Student: The target is 5-formyltetrahydrofolate cyclo-ligase, a folate-metabolism enzyme from Betaproteobacteria: MSGDVPDKVSLRRQLRRARAALTPTRRRQAVAAFTRNVLRSGLLLRYRRIGFYASMPNELDLWPLIRTAQARGRQCFLPVVPKGCGKRMRFREWRPGGRFQANRYGIAEVVARKAYAARTMDLLFVPLLGFDVAGNRLGMGGGYYDATLAFLRMRRAWRKPVLIGAAYECQRLPAVPVESWDYPLDWVLTDSAIYRCRPNRRVMS

The starting binder is a nanobody: EVQLVESGGGLVQAGGSLRLSCVASGIIDIDERMAWYRQPPGNERDWVATIIGDGPLYADSVKGRFTVSRDNAKNTLYLQMNSLEPEDTATYYCWDNSNQIWGQGTLVTVSS

Backbone model:
Amino acid sequence: MSGDVPDKVSLRRQLRRARAALTPTRRRQAVAAFTRNVLRSGLLLRYRRIGFYASMPNELDLWPLIRTAQARGRQCFLPVVPKGCGKRMRFREWRPGGRFQANRYGIAEVVARKAYAARTMDLLFVPLLGFDVAGNRLGMGGGYYDATLAFLRMRRAWRKPVLIGAAYECQRLPAVPVESWDYPLDWVLTDSAIYRCRPNRRVMS
Amino acid sequence: EVQLVESGGGLVQAGGSLRLSCVASGIIDIDERMAWYRQPPGNERDWVATIIGDGPLYADSVKGRFTVSRDNAKNTLYLQMNSLEPEDTATYYCWDNSNQIWGQGTLVTVSS
Repeated sequence: MSGDVPDKVSLRRQLRRARAALTPTRRRQAVAAFTRNVLRSGLLLRYRRIGFYASMPNELDLWPLIRTAQARGRQCFLPVVPKGCGKRMRFREWRPGGRFQANRYGIAEVVARKAYAARTMDLLFVPLLGFDVAGNRLGMGGGYYDATLAFLRMRRAWRKPVLIGAAYECQRLPAVPVESWDYPLDWVLTDSAIYRCRPNRRVMS
Repeated sequence: EVQLVESGGGLVQAGGSLRLSCVASGIIDIDERMAWYRQPPGNERDWVATIIGDGPLYADSVKGRFTVSRDNAKNTLYLQMNSLEPEDTATYYCWDNSNQIWGQGTLVTVSS
């Protein structure tokens, strides 16, 4: 048997199909279970400035969690894609009643004057198509989070934000193909489990 | 169990207009996001328009031609499509974020 590494394009296709196969009832149940798992983890109680993402229809829906975090006094932020060819995103605070505009991908962005760098977040939810229990993630292929999180590779372990993957359990892989420039997640939370992927990493004090 | 039913699709000449409706059969959270997507033949589903609260958002390809609106009393999401082009040919789907559901779609064909 050749030692072929799985093609990332093929894995992305497989994972998109696995997500698409979830029924609406299963998706609603999974969103509720995921939200309970985040609450049980204590992560929202420990951290004040939390970066989320605006879920696309097939992604695990973060909006119930975002509303819960905001109701509990957390500052909730959503990404803004840079104009032009750059990929480093910034974050704008969302509050109930806030206005939105669409970016070029059809994703809602908060209308606000101030935008913040990712390093100012305490906790950051990172979108993914696939993950493994070591915290490696397979993204959508656009490179926005890779570019936005690149600063973490310059400093070890002791820096914010704490990175969390949010996923359906069906997005779990035995192993994600990794590159030397990839930066792993600290946690992955699913409808079924709480994975603490990097227990030895010191969280910002 | 909530279902979404799209209607109003059909064959129309370029430059024409259609109004799509998406009727929900159950409880919808009116403060949640609802959206229109379209799937051209042989292609992926593309975002068209979103309504969050009162604020509509549009894809660049449809701005100025399409209008999304919602009638909360009728549990209905609308898409008014004007100045239709052959490139608008697609199956149009309604999405309700609160219930995590798609409608079954309505076909729009724009002939040149």

Where is the site?

Tutor: It spans helical target residues, including Arg27, Arg28, Trp63 and Arg67, loop residues Pro57 and Asp61, and a strand carrying Phe100 to Ala102. Numbering runs sequentially along each chain, without an antibody scheme. All structures and binding effects here are model predictions, untested by any assay.

Student: The starting binder has no reliable pose, hence no known contacts. Take phenylalanine in place of its Glu32, in CDR1, and tyrosine in place of Gln100, in CDR3. Gain, loss or wash?

Tutor: A predicted gain, and both swaps carry forward. Tyr100 lies against target Arg27, Arg28, Val31 and Asp61, hydrogen-bonding to the last. Phe32 makes no lasting contact. Aromatic rings suit arginine side chains, but neither swap can take sole credit.

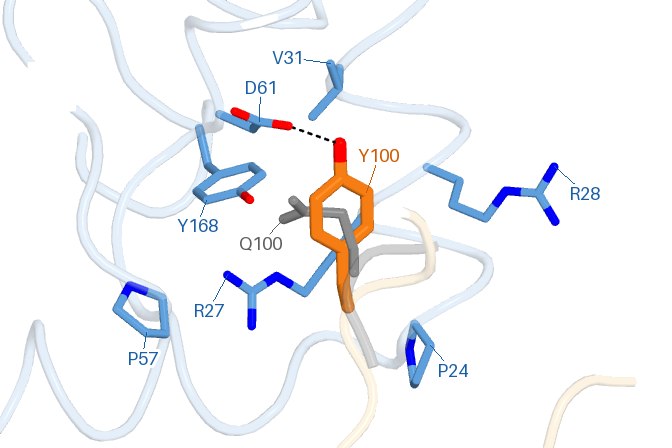
Tyrosine (orange) in place of Gln100 (gray), with target residues in blue, including Arg27, Arg28, Val31 and Asp61. Dashes in these pictures mark polar contacts in a single prediction; the text follows the consensus of the predictions, so the two can differ.

Student: Next come methionine in place of that Tyr100 and, in CDR2, glutamine in place of Ile52 and histidine in place of Tyr58. Ile52 rests on target Trp63 and Phe100; Tyr58 grazes target Ala102. Which way does affinity move?

Tutor: Sharply downward in the prediction, leaving no reliable pose. Polar glutamine may suit those aromatic rings poorly, though the other swaps could matter too.

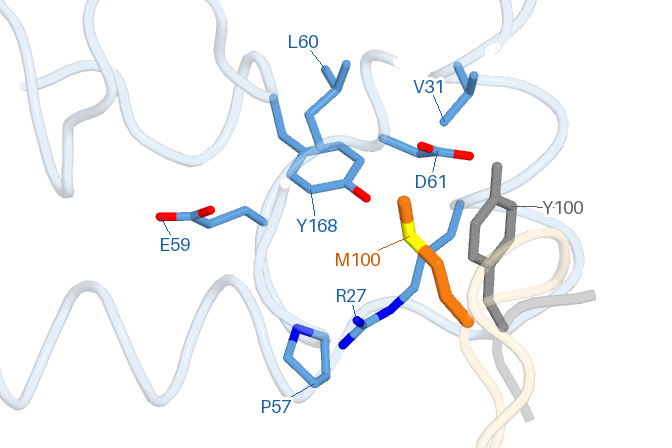
Methionine in place of Tyr100, near target Arg27, Val31 and Asp61.

Student: Consider glutamine in place of Leu57, phenylalanine in place of Asn99 and leucine in place of Tyr100. Leu57, in CDR2, contacts target Phe100 and Gln101; Asn99, in CDR3, brushes target Pro24 and Arg28. How would you characterise the effect?

Tutor: Very unfavourable for modelled binding, with no dependable placement. Giving up a hydrophobic contact and tyrosine's hydroxyl together may be too much.

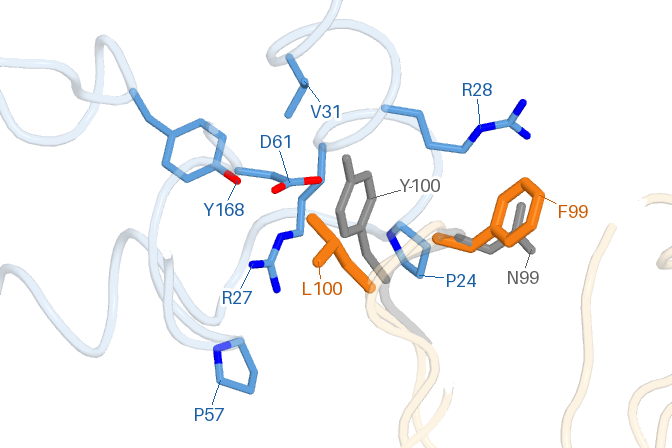
Leucine in place of Tyr100 and phenylalanine in place of Asn99, overlaid on the earlier pose near target Pro24, Arg28 and Asp61.

Student: In CDR3, Trp95 leans on target Pro57, and Asn97 lightly meets target Asp61 and Trp63. With tyrosine in place of Trp95 and lysine in place of Asn97, does the variant or the best design so far bind more strongly?

Tutor: The best design so far, by prediction. The variant's pose is uncertain. A smaller ring may cover the proline less well, or lysine may be too long here.

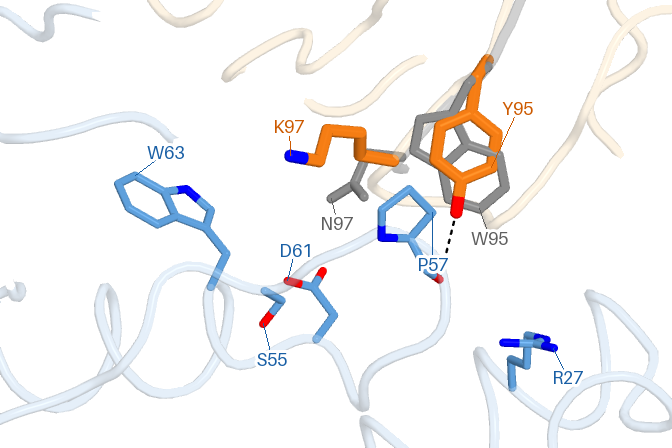
Tyrosine in place of Trp95 and lysine in place of Asn97, near target Pro57, Asp61 and Trp63.

Student: Returning to those light contacts and the tyrosine by the arginines, take lysine in place of Tyr58, serine in place of Asn99 and lysine in place of Tyr100. Gain, loss or wash?

Tutor: A large predicted loss, without a trustworthy pose. Target Arg27 and Arg28 might repel Lys100, although that swap isn't isolated.

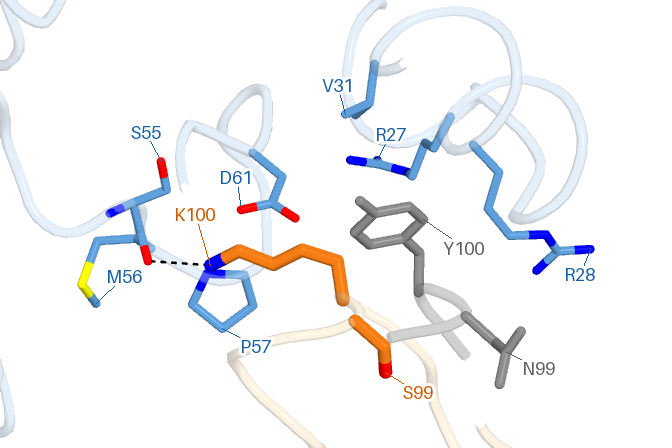
Lysine in place of Tyr100 and serine in place of Asn99, near target Arg27, Arg28 and Asp61.

Student: Gly55, in CDR2, has no steady partner. Which way does serine in place of Gly55 shift affinity?

Tutor: Upward, the model suggests, so serine stays. It touches target Phe100 and hydrogen-bonds to its backbone. Binder Leu57 also reaches target Ala102, while binder Trp102 leaves target Pro57. A small hydroxyl side chain probably suits the strand's exposed backbone.

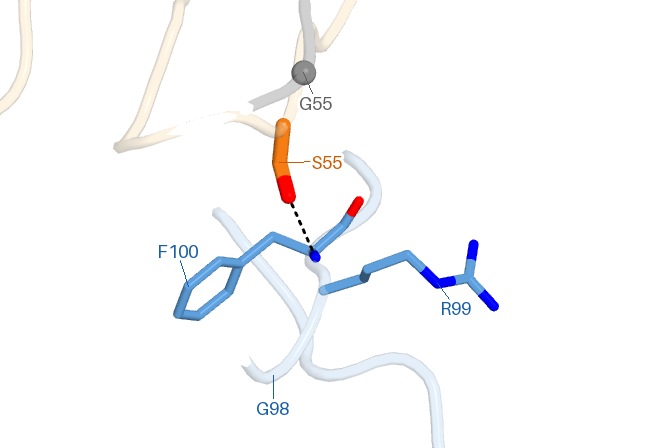
Serine in place of Gly55, beside target Gly98, Arg99 and Phe100.

Student: Tyr100 still contacts target Arg27, Arg28, Val31 and Asp61. What is the effect of glycine in place of Tyr100?

Tutor: Unfavourable: computed binding suffers. Glycine only skims target Pro24 and Arg27. The lost packing and hydrogen bond to Asp61 suggest this position benefits from a side chain.

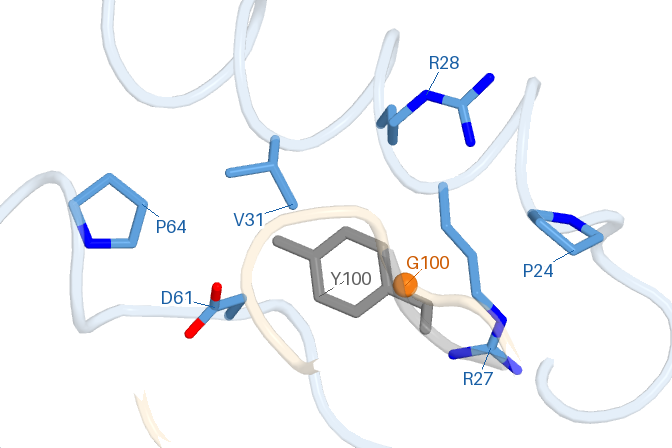
Glycine in place of Tyr100, near target Pro24, Arg27, Arg28 and Asp61.

Student: Now proline in place of Phe32, leucine in place of Arg33 and leucine in place of Ser98. Phe32 lacks a steady contact; its neighbour Arg33 salt-bridges to target Asp61 and lies on Trp63; Ser98, in CDR3, grazes target Arg28. Which design binds more strongly?

Tutor: The best design so far, by a wide predicted margin. The variant has no credible pose. Proline could distort CDR1, and leucine cannot form Arg33's salt bridge, but the causes can't be separated.

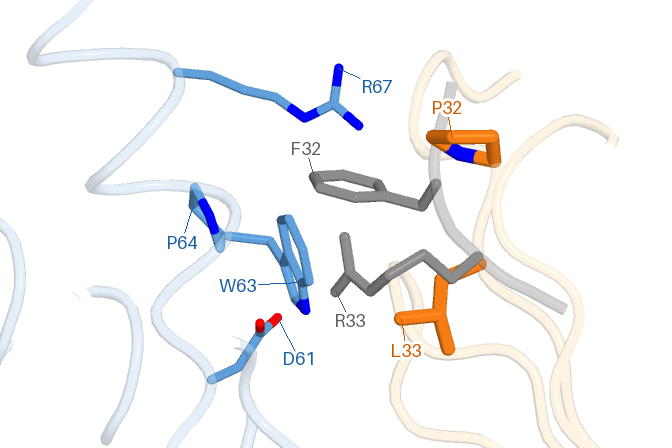
Leucine in place of Arg33 and proline in place of Phe32, near target Asp61, Trp63 and Arg67.

Student: Take isoleucine in place of Phe32, asparagine in place of Ser55 and valine in place of Ile101. Phe32 remains unpartnered, Ser55 bonds to target Phe100's backbone, and Ile101, in CDR3, touches target Pro24. Gain, loss or wash?

Tutor: A heavy loss in the model, with no settled pose. Asparagine may not fit where serine does, and the other swaps both remove hydrophobic bulk.

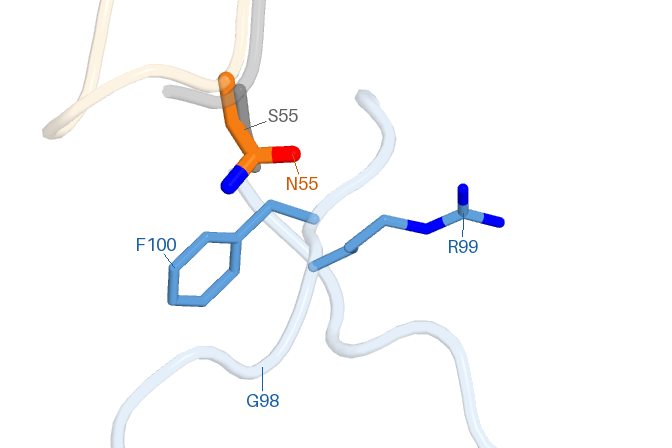
Asparagine in place of Ser55, beside target Arg99 and Phe100.

Student: Arg33 and Tyr100 both bond to target Asp61, besides touching Trp63 and the arginines respectively. With tyrosine in place of Arg33 and glutamine in place of Tyr100, where does affinity go?

Tutor: Steeply upward, as predicted, and both are kept. Tyr33 rests on target Trp63, and Gln100, the original residue, on target Arg27 and Arg28. Binder Phe32 now meets target Trp63 and Trp94. Both bonds to Asp61 disappear, as does binder Asp31's salt bridge to target Arg67. The new aromatic cluster plausibly outweighs them, though neither swap is isolated.

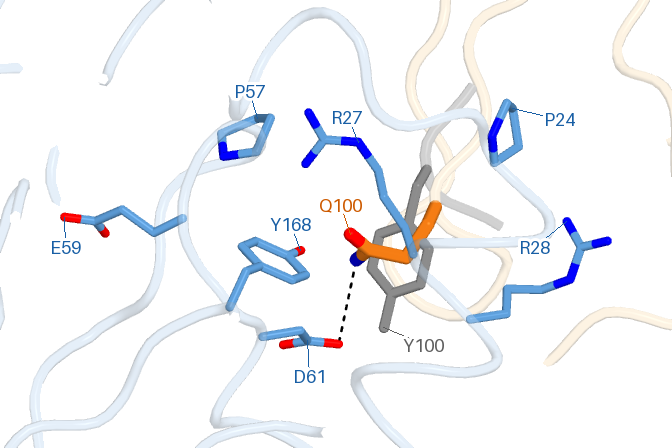
Glutamine in place of Tyr100, near target Arg27, Arg28 and Asp61.

Student: Leu57 now covers target Phe100, Gln101, Ala102 and Ala108, and Asn97 hydrogen-bonds to target Asp61. Characterise valine in place of Leu57 with isoleucine in place of Asn97.

Tutor: Strongly unfavourable for predicted binding; the pose becomes unreliable. Valine has less reach, and isoleucine's side chain cannot hydrogen-bond. Either could be responsible.

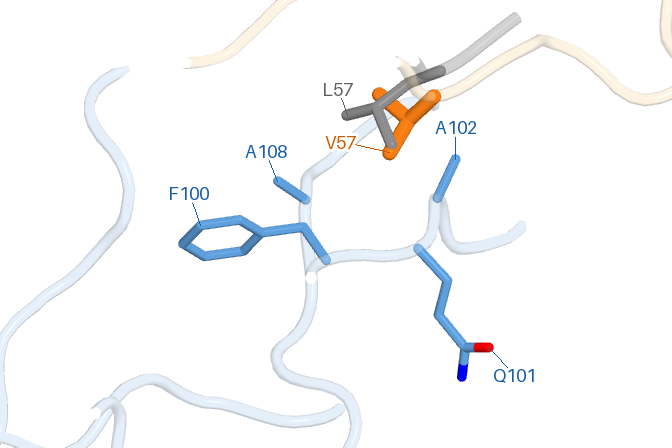
Valine in place of Leu57, near target Phe100, Gln101, Ala102 and Ala108.

Student: Met34, in CDR1, makes no stable target contact. How does threonine in place of Met34 rank against the best design so far?

Tutor: They look equivalent in the model, and methionine stays. Threonine finds no partner either, probably because this position points away from the interface.

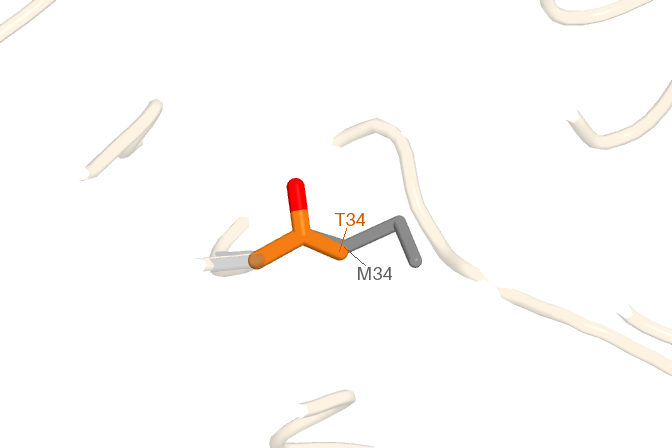
Threonine in place of Met34, with no target residue close enough to draw.

Student: Consider threonine in place of Ile28 and aspartate in place of Ile30, in CDR1, with leucine in place of Pro56, in CDR2. None of the old residues holds a steady contact. Gain, loss or wash?

Tutor: A computed gain, and all three carry forward. Asp30 forms a salt bridge with target Arg67, while Thr28 and Leu56 have no lasting contacts. Charge pairing is the likeliest explanation, though untested alone.

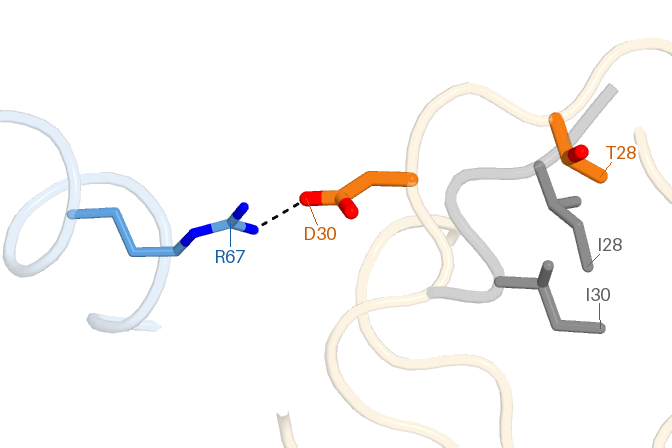
Aspartate in place of Ile30 and threonine in place of Ile28, near target Arg67, with the old binder overlaid on the new pose.

Student: Ser55 bonds to target Phe100's backbone, and Asn99 now uses its own backbone to bond to target Arg28. Which way does affinity move with glutamate in place of Ser55 and serine in place of Asn99?

Tutor: It is expected to fall sharply. Ser99 keeps its backbone bond. Glu55 touches target Arg99 and Phe100 but loses serine's hydrogen bond, and binder Leu57 slips off target Ala108. That points toward glutamate fitting poorly, without proving it.

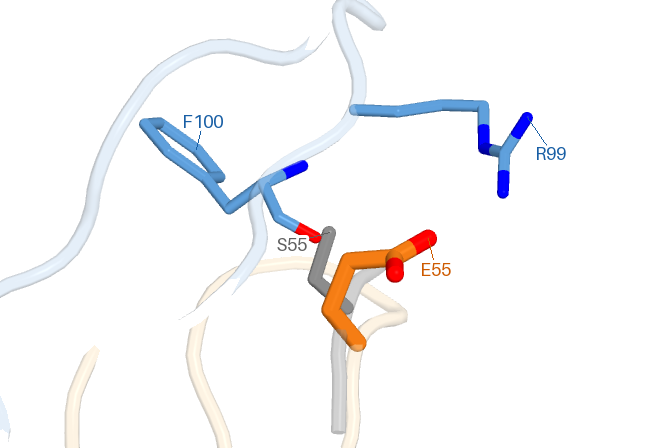
Glutamate in place of Ser55, beside target Arg99 and Phe100.

Student: Gln100 lies along target Arg27 and Arg28. What is the effect of valine in place of Gln100?

Tutor: Unfavourable: modelled binding weakens. Valine touches both arginines, but binder Trp102 loses a contact it had regained with target Pro57. Since that also happened in a variant that improved, the contacts don't fully explain this. A longer, polar side chain may suit these charged neighbours better.

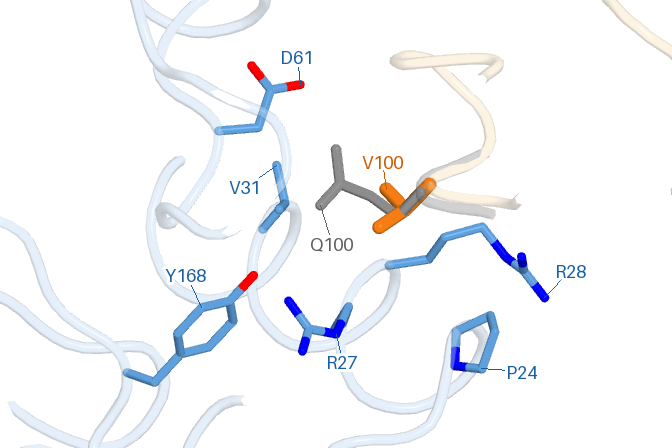
Valine in place of Gln100, near target Arg27, Arg28 and Val31.

Student: Ser55 and Leu57 both contact the target's Phe100 strand. With aspartate in place of each, which design binds more strongly?

Tutor: The best design so far is predicted to be much stronger, and the variant cannot be placed reliably. Burying two negative charges against a largely nonpolar patch is probably costly.

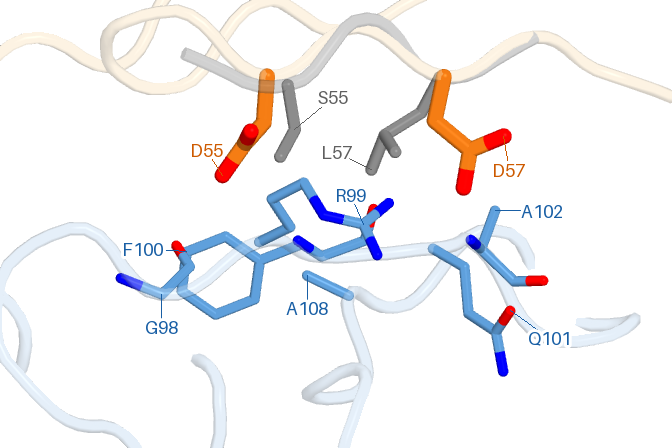
Aspartate in place of Leu57 and Ser55, overlaid on the earlier pose near target Phe100, Gln101, Ala102 and Ala108.

Student: Which design is best overall?

Tutor: The one carrying Thr28, Asp30, Phe32, Tyr33, Ser55 and Leu56. It has a confident modelled interface and is predicted to bind far better than the start: EVQLVESGGGLVQAGGSLRLSCVASGITDDDFYMAWYRQPPGNERDWVATIIGDSLLYADSVKGRFTVSRDNAKNTLYLQMNSLEPEDTATYYCWDNSNQIWGQGTLVTVSS

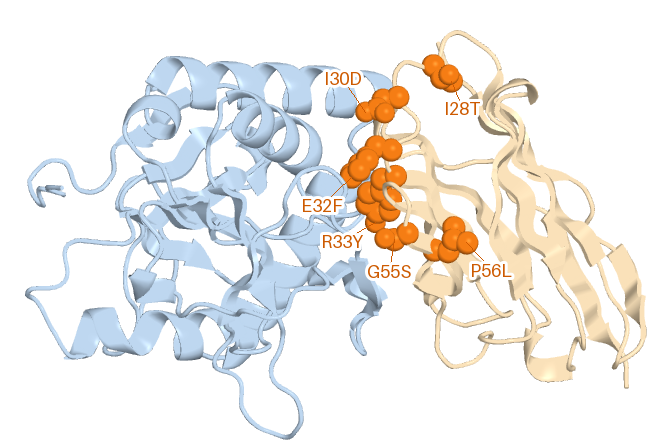
The final complex, with the target pale blue, the binder pale orange and side chains differing from the start as orange spheres.

Student: What does this target want from a binder?

Tutor: The predictions favor aromatics at binder positions 32 and 33 against target Trp63, with Ile52 bridging Trp63 and Phe100, and an acid at 30 for target Arg67. Along the target's Phe100 strand, they favor small, hydrogen-bonding Ser55 and hydrophobic Leu57.

In CDR3, they favor Trp95 on target Pro57, polar Asn97 at target Asp61, Gln100 along the target's arginines and Ile101 on target Pro24. The framework contributes too, untested by swaps: binder Glu1 pairs with target Arg28, Tyr37 and Trp102 flank target Pro57, and Trp47 meets target Ala102 and Gly106.

The models argue against glycine or valine at binder position 100. Less certainly, because those swaps came in groups, they suggest avoiding anything larger than serine at 55, and shorter or polar side chains at 57.